Q: The target is CutC, a PF03932 family protein from Bacteroidota: MRTLEIACDTVTSALAAAEGGADRIELVAALGEGGLTPSLGKFLTIKEQVSIPIFVMIRPRRADFCYPDADFHEMLRDVALFREQGADGIVSGVLLPDGHVDVERTSKLREAAGELPFTFHRAFDMTPNVLESMDSLIRVGVDRILTSGGKASAPKGSSELRRLAFQAKDRIKIMAGAGIQRHNLPLLLNFPGLTEFHASAKGKAESAMTYRGTAAMGHDDSSEFSWYETQVELVRELKECLS

The starting design is a 94-residue minibinder: MSEEEEVREIIEYLASTREYEEWMRRNPRLKRILLLNKGPNFVSYEIGGIQLMLLRGRIWLATEDEEIWRKLYRHLKRYLREVNRRRGRRYRLA

A model of the two together, with the target as the first chain:
């Protein structure tokens, strides 16, 4: 049986993911930054309205995964908070300055998560030796790795994903992610041990505002009146590929 | 005709389209070499970054590039309707 996880950064997206047939939600804030820790209000609002598991991202800021002590303490507090509030799983990732998995801090996050499933996110793809990293995460008791095989996208990393899934056996789940869409998902099918797939299934959304000022809130040329969000039909298409 | 021969026929048709020729021109590192891959439950052909797979009666088109996927998918849809009509309803497009 294949699993479809959808990354969502709004309540609307989470509802679309559930309606479209997703098996699990990865809840984040600011998906355009790769996903950060979401607000508690967002989590609780979604929890009231969906019945599929919600895994919560614990990532305090954009950019690298080598955190000062203060940021790491924040991460530990957020794990405890979301566990207390009924999260179904935790998603995180921490690295040493040399790029290797920070086993000590990962172990503390694993312990703070208690019995909750723990996914190590795409910080894994930033490590110098993904097979060594996988062995480290198995030893720490991490349940799942979200990975593109160390490449820019999962389709480009298909050879590495096949190797990782083969070597993982039943010790840790390998979940393919980054750039998965309807047109490329079949390239990743039929690899023994690769049964979990992660996507955002986003399409363009347009603002309901009739008045549109020219002030900009962000740093790039993106519109203040359009964005990308999960669409039910895109989720359905991915789910059909996996059935 | 065997399932292997039919999948080959379909992907060769896709590789004969103007859109495929344009794709290959834009991607000179890709090789126009037909590659077969099969297992107990599937048959797949690949040529120039385009994959066509038959799995449990469903035809899957896959590429890394969404633009070429959309263009070839339209050709595949039309062609498969004709094949199914001539040979009985046999394959579903995924």
């Amino acid at each position: 049986m294949r699993t479809l996880e959808i990354a969502c950064d709004t309540v609307t997206s989470a509802l679309a993911a559930a309606e479209g047939g997703a098996d699990r939600i990865e809840l984040v804030a600011a998906l355009g930054e790769g996903g950060l820790t979401p607000s508690l209000g967002k989590f609780l609002t979604i929890k009231e309205q969906v019945s599929i598991p919600i895994f919560v991202m614990i990532r305090p800021r954009r950019a690298d995964f080598c955190y000062p002590d203060a940021d790491f303490h924040e991460m530990l507090r957020d794990v405890a908070l979301f566990r207390e509030q009924g999260a179904d799983g935790i998603v995180s990732g921490v690295l040493l300055p040399d790029g290797h998995v920070d086993v000590e801090r990962t172990s503390k996050l694993r312990e703070a998560a208690g019995e909750l499933p723990f996914t190590f996110h795409r910080a894994f793809d930033m490590t110098p030796n993904v097979l060594e990293s996988m062995d480290s995460l198995i030893r720490v008791g991490v349940d799942r790795i979200l990975t593109s095989g160390g490449k820019a996208s999962a389709p480009k990393g298909s050879s590495e994903l096949r190797r990782l899934a083969f070597q993982a056996k039943d010790r840790i789940k390998i979940m393919a992610g980054a750039g998965i869409q309807r047109h490329n998902l079949p390239l990743l099918l039929n690899f023994p041990g690769l049964t979990e797939f992660h996507a955002s299934a986003k399409g363009k959304a347009e603002s309901a505002m009739t008045y549109r000022g020219t002030a900009a809130m962000g740093h790039d040329d993106s519109s203040e009146f359009s964005w990308y969000e999960t669409q039910v039909e895109l989720v359905r298409e991915l789910k059909e590929c996996l059935s | 005709m065997s399932e292997e021969e039919e999948v080959r026929e379909i992907i060769e048709y896709l590789a004969s389209t103007r859109e495929y020729e344009e794709w290959m021109r834009r991607n000179p590192r890709l090789k126009r070499i037909l590659l077969l891959n099969k297992g107990p439950n599937f048959v797949s052909y690949e040529i120039g970054g385009i994959q066509l797979m038959l799995l449990r009666g469903r035809i899957w088109l896959a590429t890394e590039d969404e633009e070429i996927w959309r263009k070839l998918y339209r050709h595949l849809k039309r062609y498969l309707r004709e094949v199914n009509r001539r040979r009985g309803r046999r394959y579903r497009l995924a």

How does it sit?

A: Every structure and binding outcome here is computed, not measured. The binder's strand residues Gln51, Trp60 and Ala62 cover target Pro186, Leu187 and Cys241. Its following loop and helix meet target Arg182 and His183, while its Glu64 pairs with target Lys156.

Q: In the first round, can E64Y out-bind the starting baseline?

A: No, it is predicted to tie, so the baseline stays. Glu64's salt bridge to target Lys156 and backbone hydrogen bond to target His183 give way to Tyr64 resting against target Pro155 and Leu187. Binder Met53 also reaches target Leu189. Packing may offset the lost polar contacts.

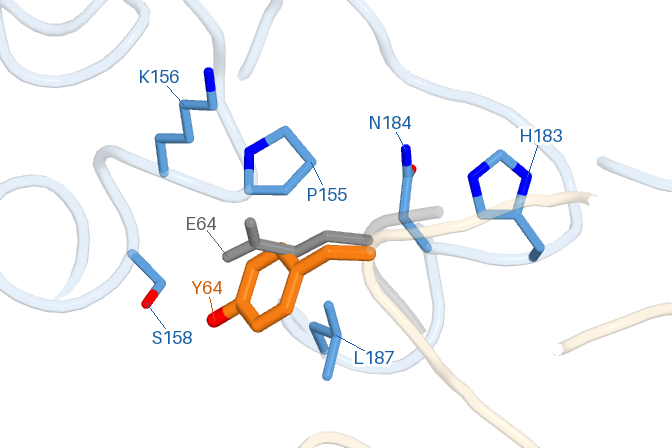
E64Y near target Pro155, Lys156, His183 and Leu187, with the old side chain gray, the new orange and target residues blue. In every panel, a dashed line is a polar contact in that particular model; some don't hold up in repeat predictions, and the text doesn't count them.

Q: Would L55E/T63S hurt the binder's grip?

A: No, predicted binding improves greatly, making this the baseline. Binder Leu55 only grazes target Asn190, whereas Glu55 forms a salt bridge with target Arg2. Ser63 keeps the backbone hydrogen bond to target His183. Binder Met53, Arg58 and Glu64 gain contacts with target Leu189, Glu240 and Pro155, respectively. Neither mutation can be credited alone.

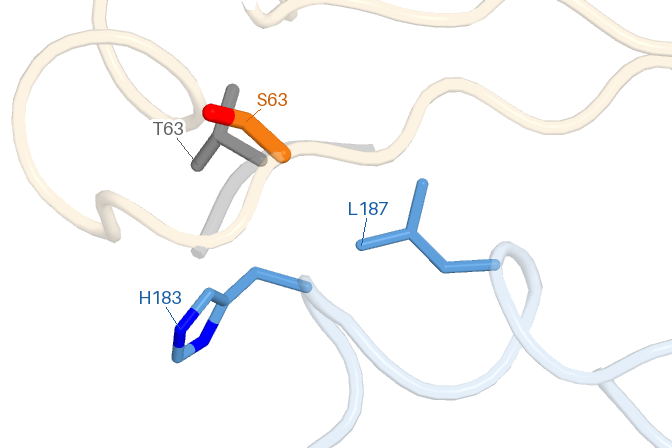
T63S beside target His183 and Leu187.

Q: Would A94M tighten or loosen the grip?

A: Tighten it greatly, the predictions say, and it carries forward. Either residue makes a backbone hydrogen bond to target Arg182. The gain may be indirect: binder Trp60 reaches target Leu189, and binder Arg58 shifts its hydrogen bond along the target backbone from Glu240 to Ser243.

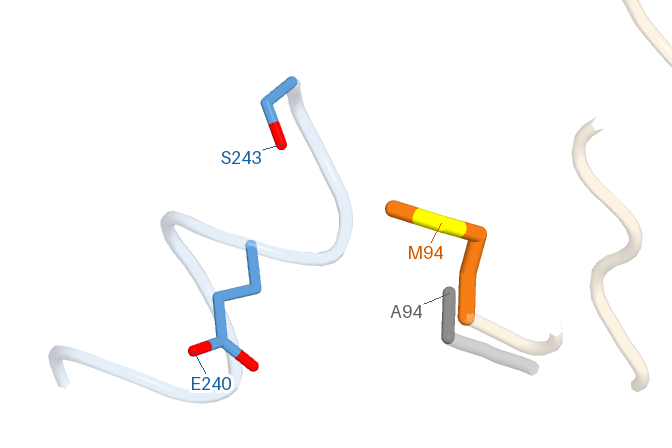
A94M beside target Glu240 and Ser243.

Q: Can W69E out-bind the baseline?

A: No, it is predicted to fall far short. The binder's helical Trp69 lies against target Arg182 and His183, while the variant cannot be placed reliably. The broad ring probably provides support that glutamate cannot.

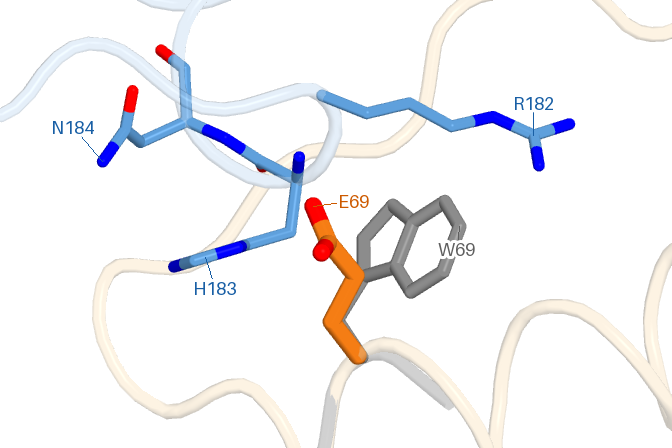
W69E, overlaid on the baseline pose, with target Arg182, His183 and Asn184.

Q: Would Y73D hurt the grip?

A: No, predicted binding holds steady, and the baseline stays. On the same binder helix, Tyr73 hydrogen-bonds to target Arg182, while Asp73 finds no lasting partner. That bond appears dispensable.

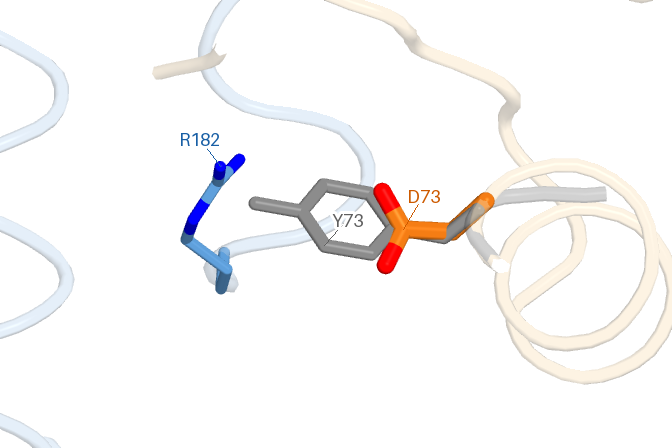
Y73D beside target Arg182.

Q: Would F42Q/W69E tighten or loosen it?

A: Loosen it sharply, in the predictions. The binder's rings touching target Asn190, Arg182 and His183 are removed, and no dependable pose emerges. W69E alone does similar damage, so the effect of F42Q is unclear.

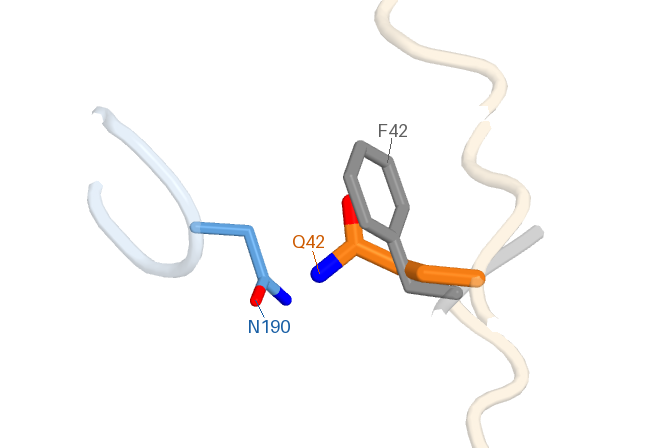
F42Q, overlaid on the baseline pose, with target Asn190.

Q: Can E64D beat the baseline?

A: No, it is predicted to fall short. Asp64 keeps the salt bridge to target Lys156 but loses target Pro155 and His183, perhaps through its shorter reach. Binder Glu55 also loses its bridge to target Arg2.

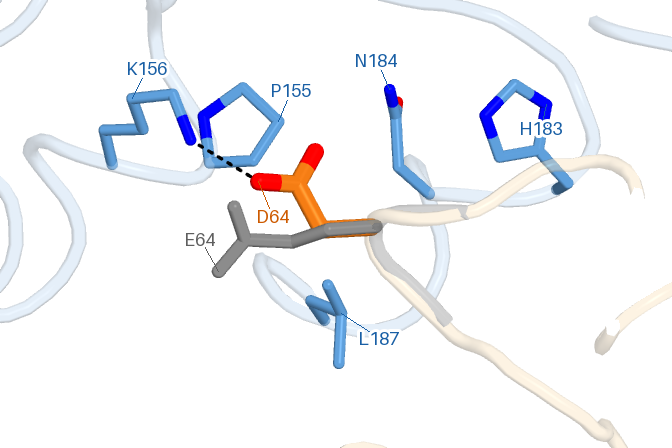
E64D near target Pro155, Lys156 and His183.

Q: Would D65L weaken the hold?

A: Yes, predicted binding drops steeply. At this binder loop position, both residues merely brush target His183, so the contacts do not explain the loss.

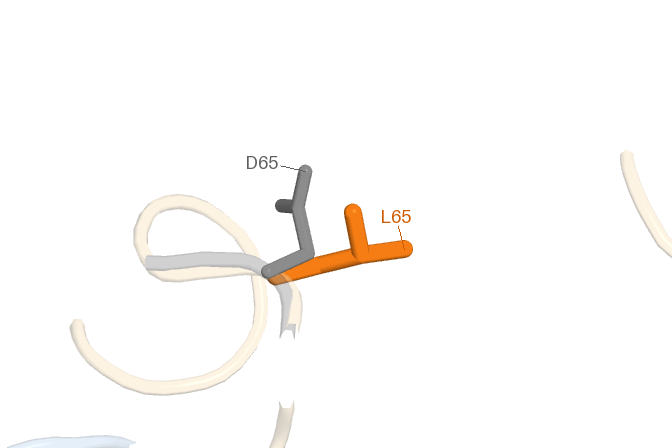
D65L, with no target residue near enough to draw.

Q: Would S63F tighten or loosen the grip?

A: Loosen it greatly, as modelled. The backbone hydrogen bond to target His183 survives, leaving no clear cause. A bulky ring may fit this binder loop less well than serine or threonine.

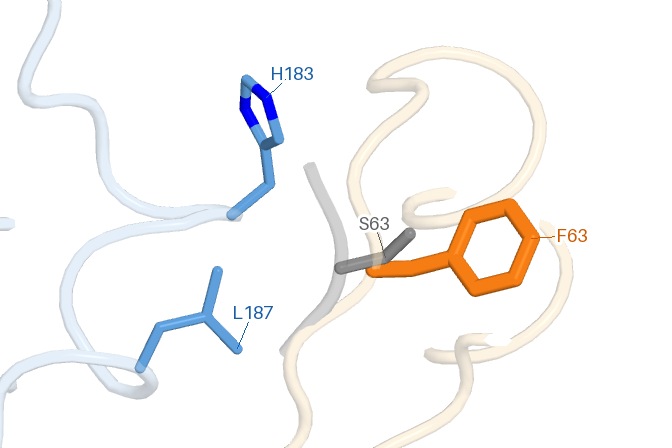
S63F beside target His183 and Leu187.

Q: Can A62L out-bind the baseline?

A: No, its predicted binding is far weaker. Binder Ala62 nestles against target Pro186 and Leu187, and the variant has no trustworthy placement. There is probably too little room for leucine.

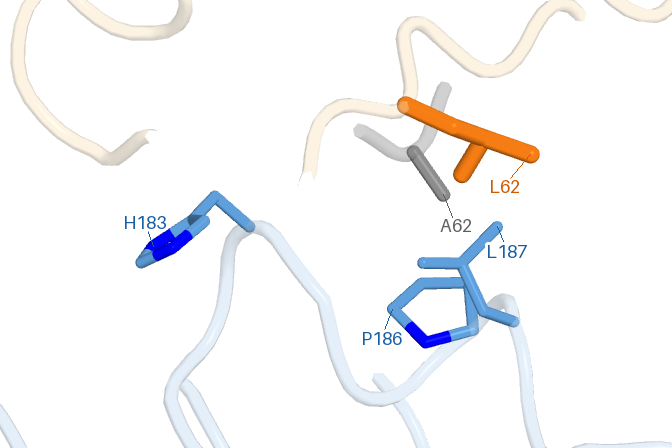
A62L beside target His183, Pro186 and Leu187.

Q: Would M53T/M94A hurt the grip?

A: Yes, it is expected to weaken binding. Thr53 gives up methionine's contact with target Leu189 and just skims target Asn190, while Ala94 loses the hydrogen bond to target Arg182. Along the target backbone, binder Arg58 gains a bond to Glu240, but binder Trp60 loses one to Cys241.

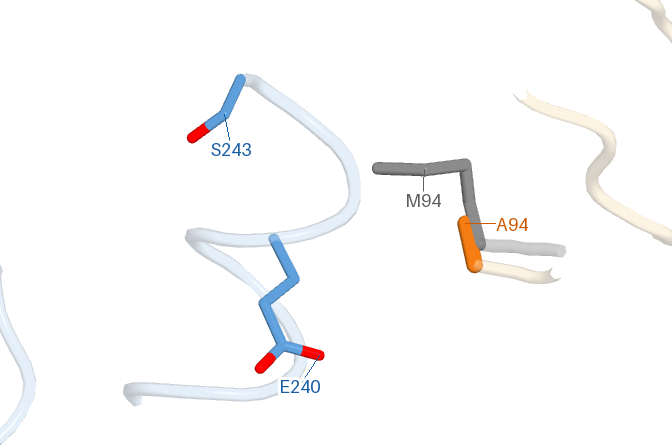
M94A beside target Glu240 and Ser243.

Q: Would M94W tighten or loosen it?

A: Loosen it, by prediction. Trp94 leans on target Glu240 instead of bonding to target Arg182. Binder Met53 and Trp60 both leave target Leu189, and Trp60 loses its bond to target Cys241. The large terminal ring may displace these neighbors.

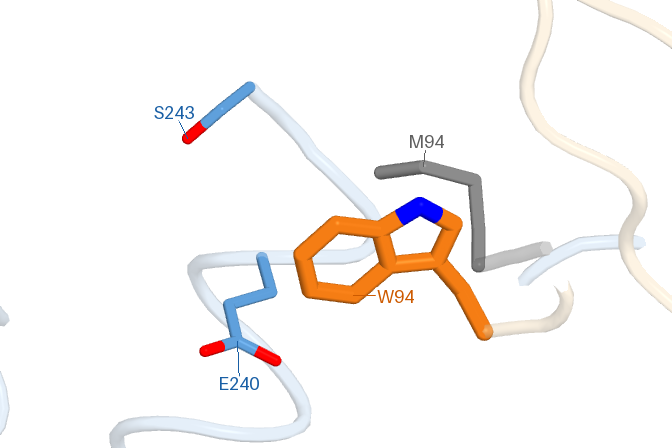
M94W beside target Glu240 and Ser243.

Q: Can M53T/R58K out-bind the baseline?

A: No, it ties in the predictions and is not kept. Thr53 again loses target Leu189. Lys58 preserves arginine's bond to the backbone of target Ser243 but no longer puts a positive charge near target Arg2. Reduced repulsion might offset lost packing, or both changes may be mild.

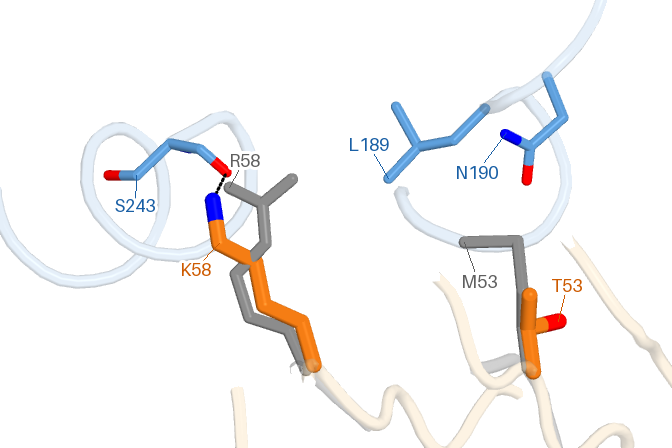
M53T/R58K with target Leu189, Asn190 and Ser243.

Q: Would M53Q hurt the hold?

A: Yes, modelled binding weakens. This binder strand position trades contact with target Leu189 for a hydrogen bond to target Asn190. A polar amide seems to suit the greasy patch less well than methionine.

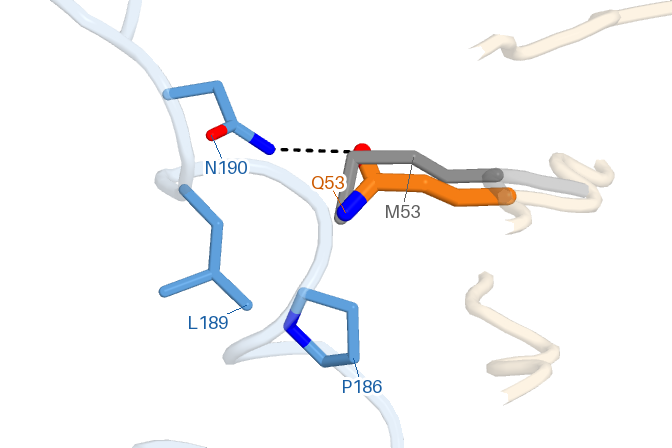
M53Q beside target Pro186, Leu189 and Asn190.

Q: Would D65Y/M94I tighten or loosen the grip?

A: A much looser grip is predicted. Tyr65 loses aspartate's faint contact with target His183, and Ile94 trades the bond to target Arg182 for packing against target Glu240 and Cys241. Binder Met53 and Glu55 lose target Leu189 and Arg2, respectively. Either mutation could be responsible.

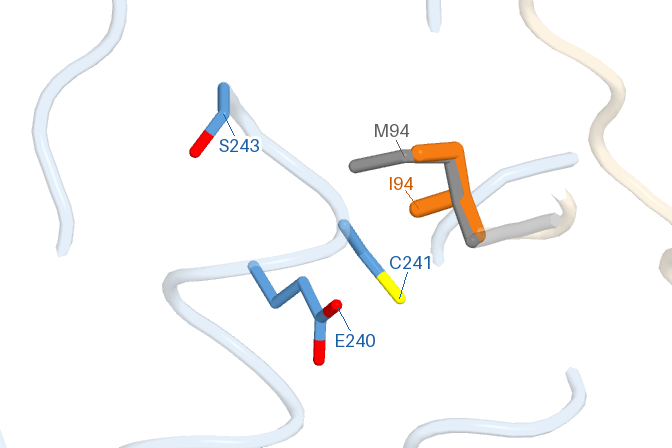
M94I beside target Glu240, Cys241 and Ser243.

Q: Can E55D beat the baseline?

A: No, a tie is predicted, so Glu55 stays. The shorter Asp55 loses the salt bridge to target Arg2 and hardly reaches target Asn190, suggesting that the bridge is not essential.

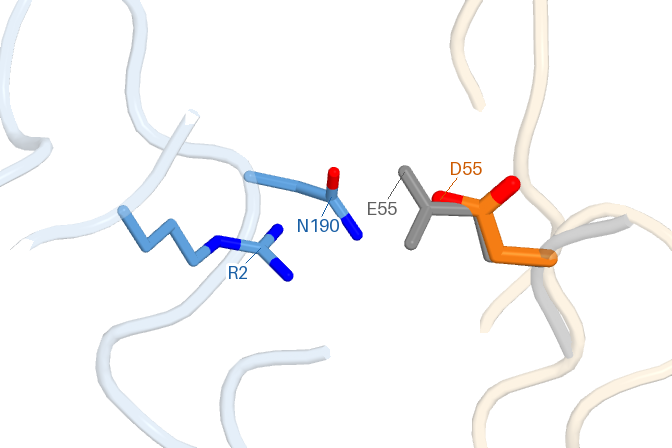
E55D beside target Arg2 and Asn190.

Q: Would W60M hurt the grip?

A: No, it improves predicted binding and becomes the baseline. Met60 still covers target Pro186 and Leu189, and rests against target Cys241 rather than hydrogen-bonding to it. Binder Glu55 gains a hydrogen bond to target Asn190, and binder Arg58 to the backbones of target Glu240 and Cys241. The slimmer, flexible chain may let the strands settle better.

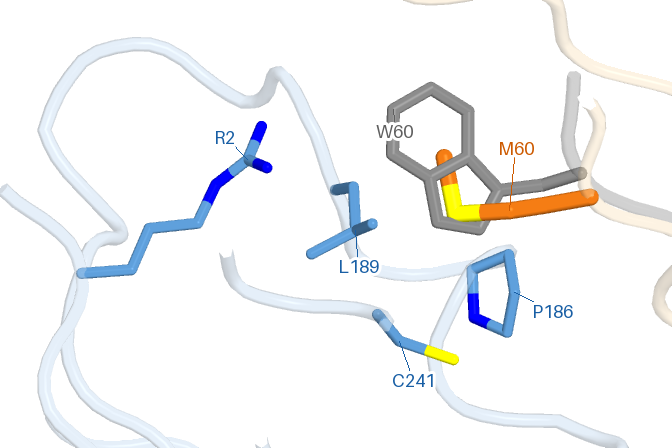
W60M with target Arg2, Pro186, Leu189 and Cys241.

Q: Would M53I/E66T tighten or loosen it?

A: Loosen it, according to the predictions. Binder position 53 shifts from target Leu189 to Pro186. Thr66 keeps glutamate's contact with target His183 and adds a hydrogen bond, but binder Glu55 loses its bond to target Asn190. This round cannot separate the two mutations.

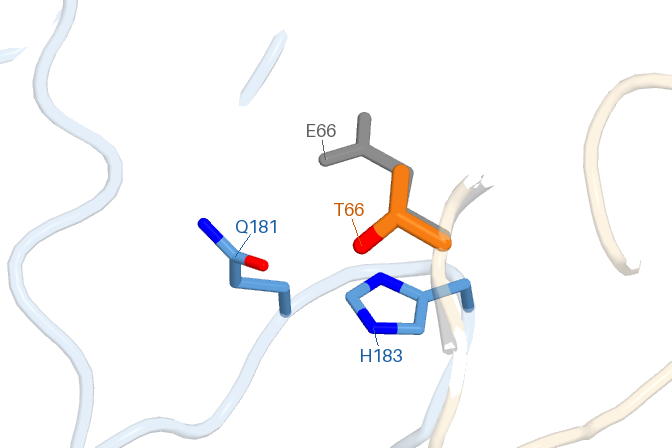
E66T beside target Gln181 and His183.

Q: Which design ranks highest overall?

A: L55E/W60M/T63S/A94M, which has a confidently modelled interface and is predicted to bind far better than the start: MSEEEEVREIIEYLASTREYEEWMRRNPRLKRILLLNKGPNFVSYEIGGIQLMLERGRIMLASEDEEIWRKLYRHLKRYLREVNRRRGRRYRLM

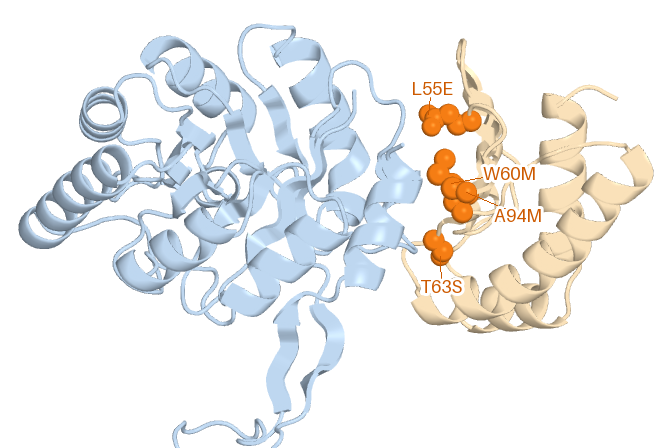
The final complex, with the target pale blue, the binder pale orange and side chains differing from the start as orange spheres.

Q: What does this target want from a binder?

A: The predictions favor flexible, nonpolar cover over target Pro186, Leu187, Leu189 and Cys241, with methionines at binder positions 53 and 60 and a small alanine at 62. They also favor binder Trp69 against target Arg182 and His183, a small residue at 63, aspartate at 65 and methionine at 94. Binder position 64 accepts glutamate or tyrosine, both reaching target Pro155, and 55 accepts either acid.

They disfavor bulk at binder positions 62 and 63, glutamine at 53, aspartate at 64, leucine at 65, glutamate at 69 and tryptophan at 94. Overall, a close fit appears to matter more than any single salt bridge.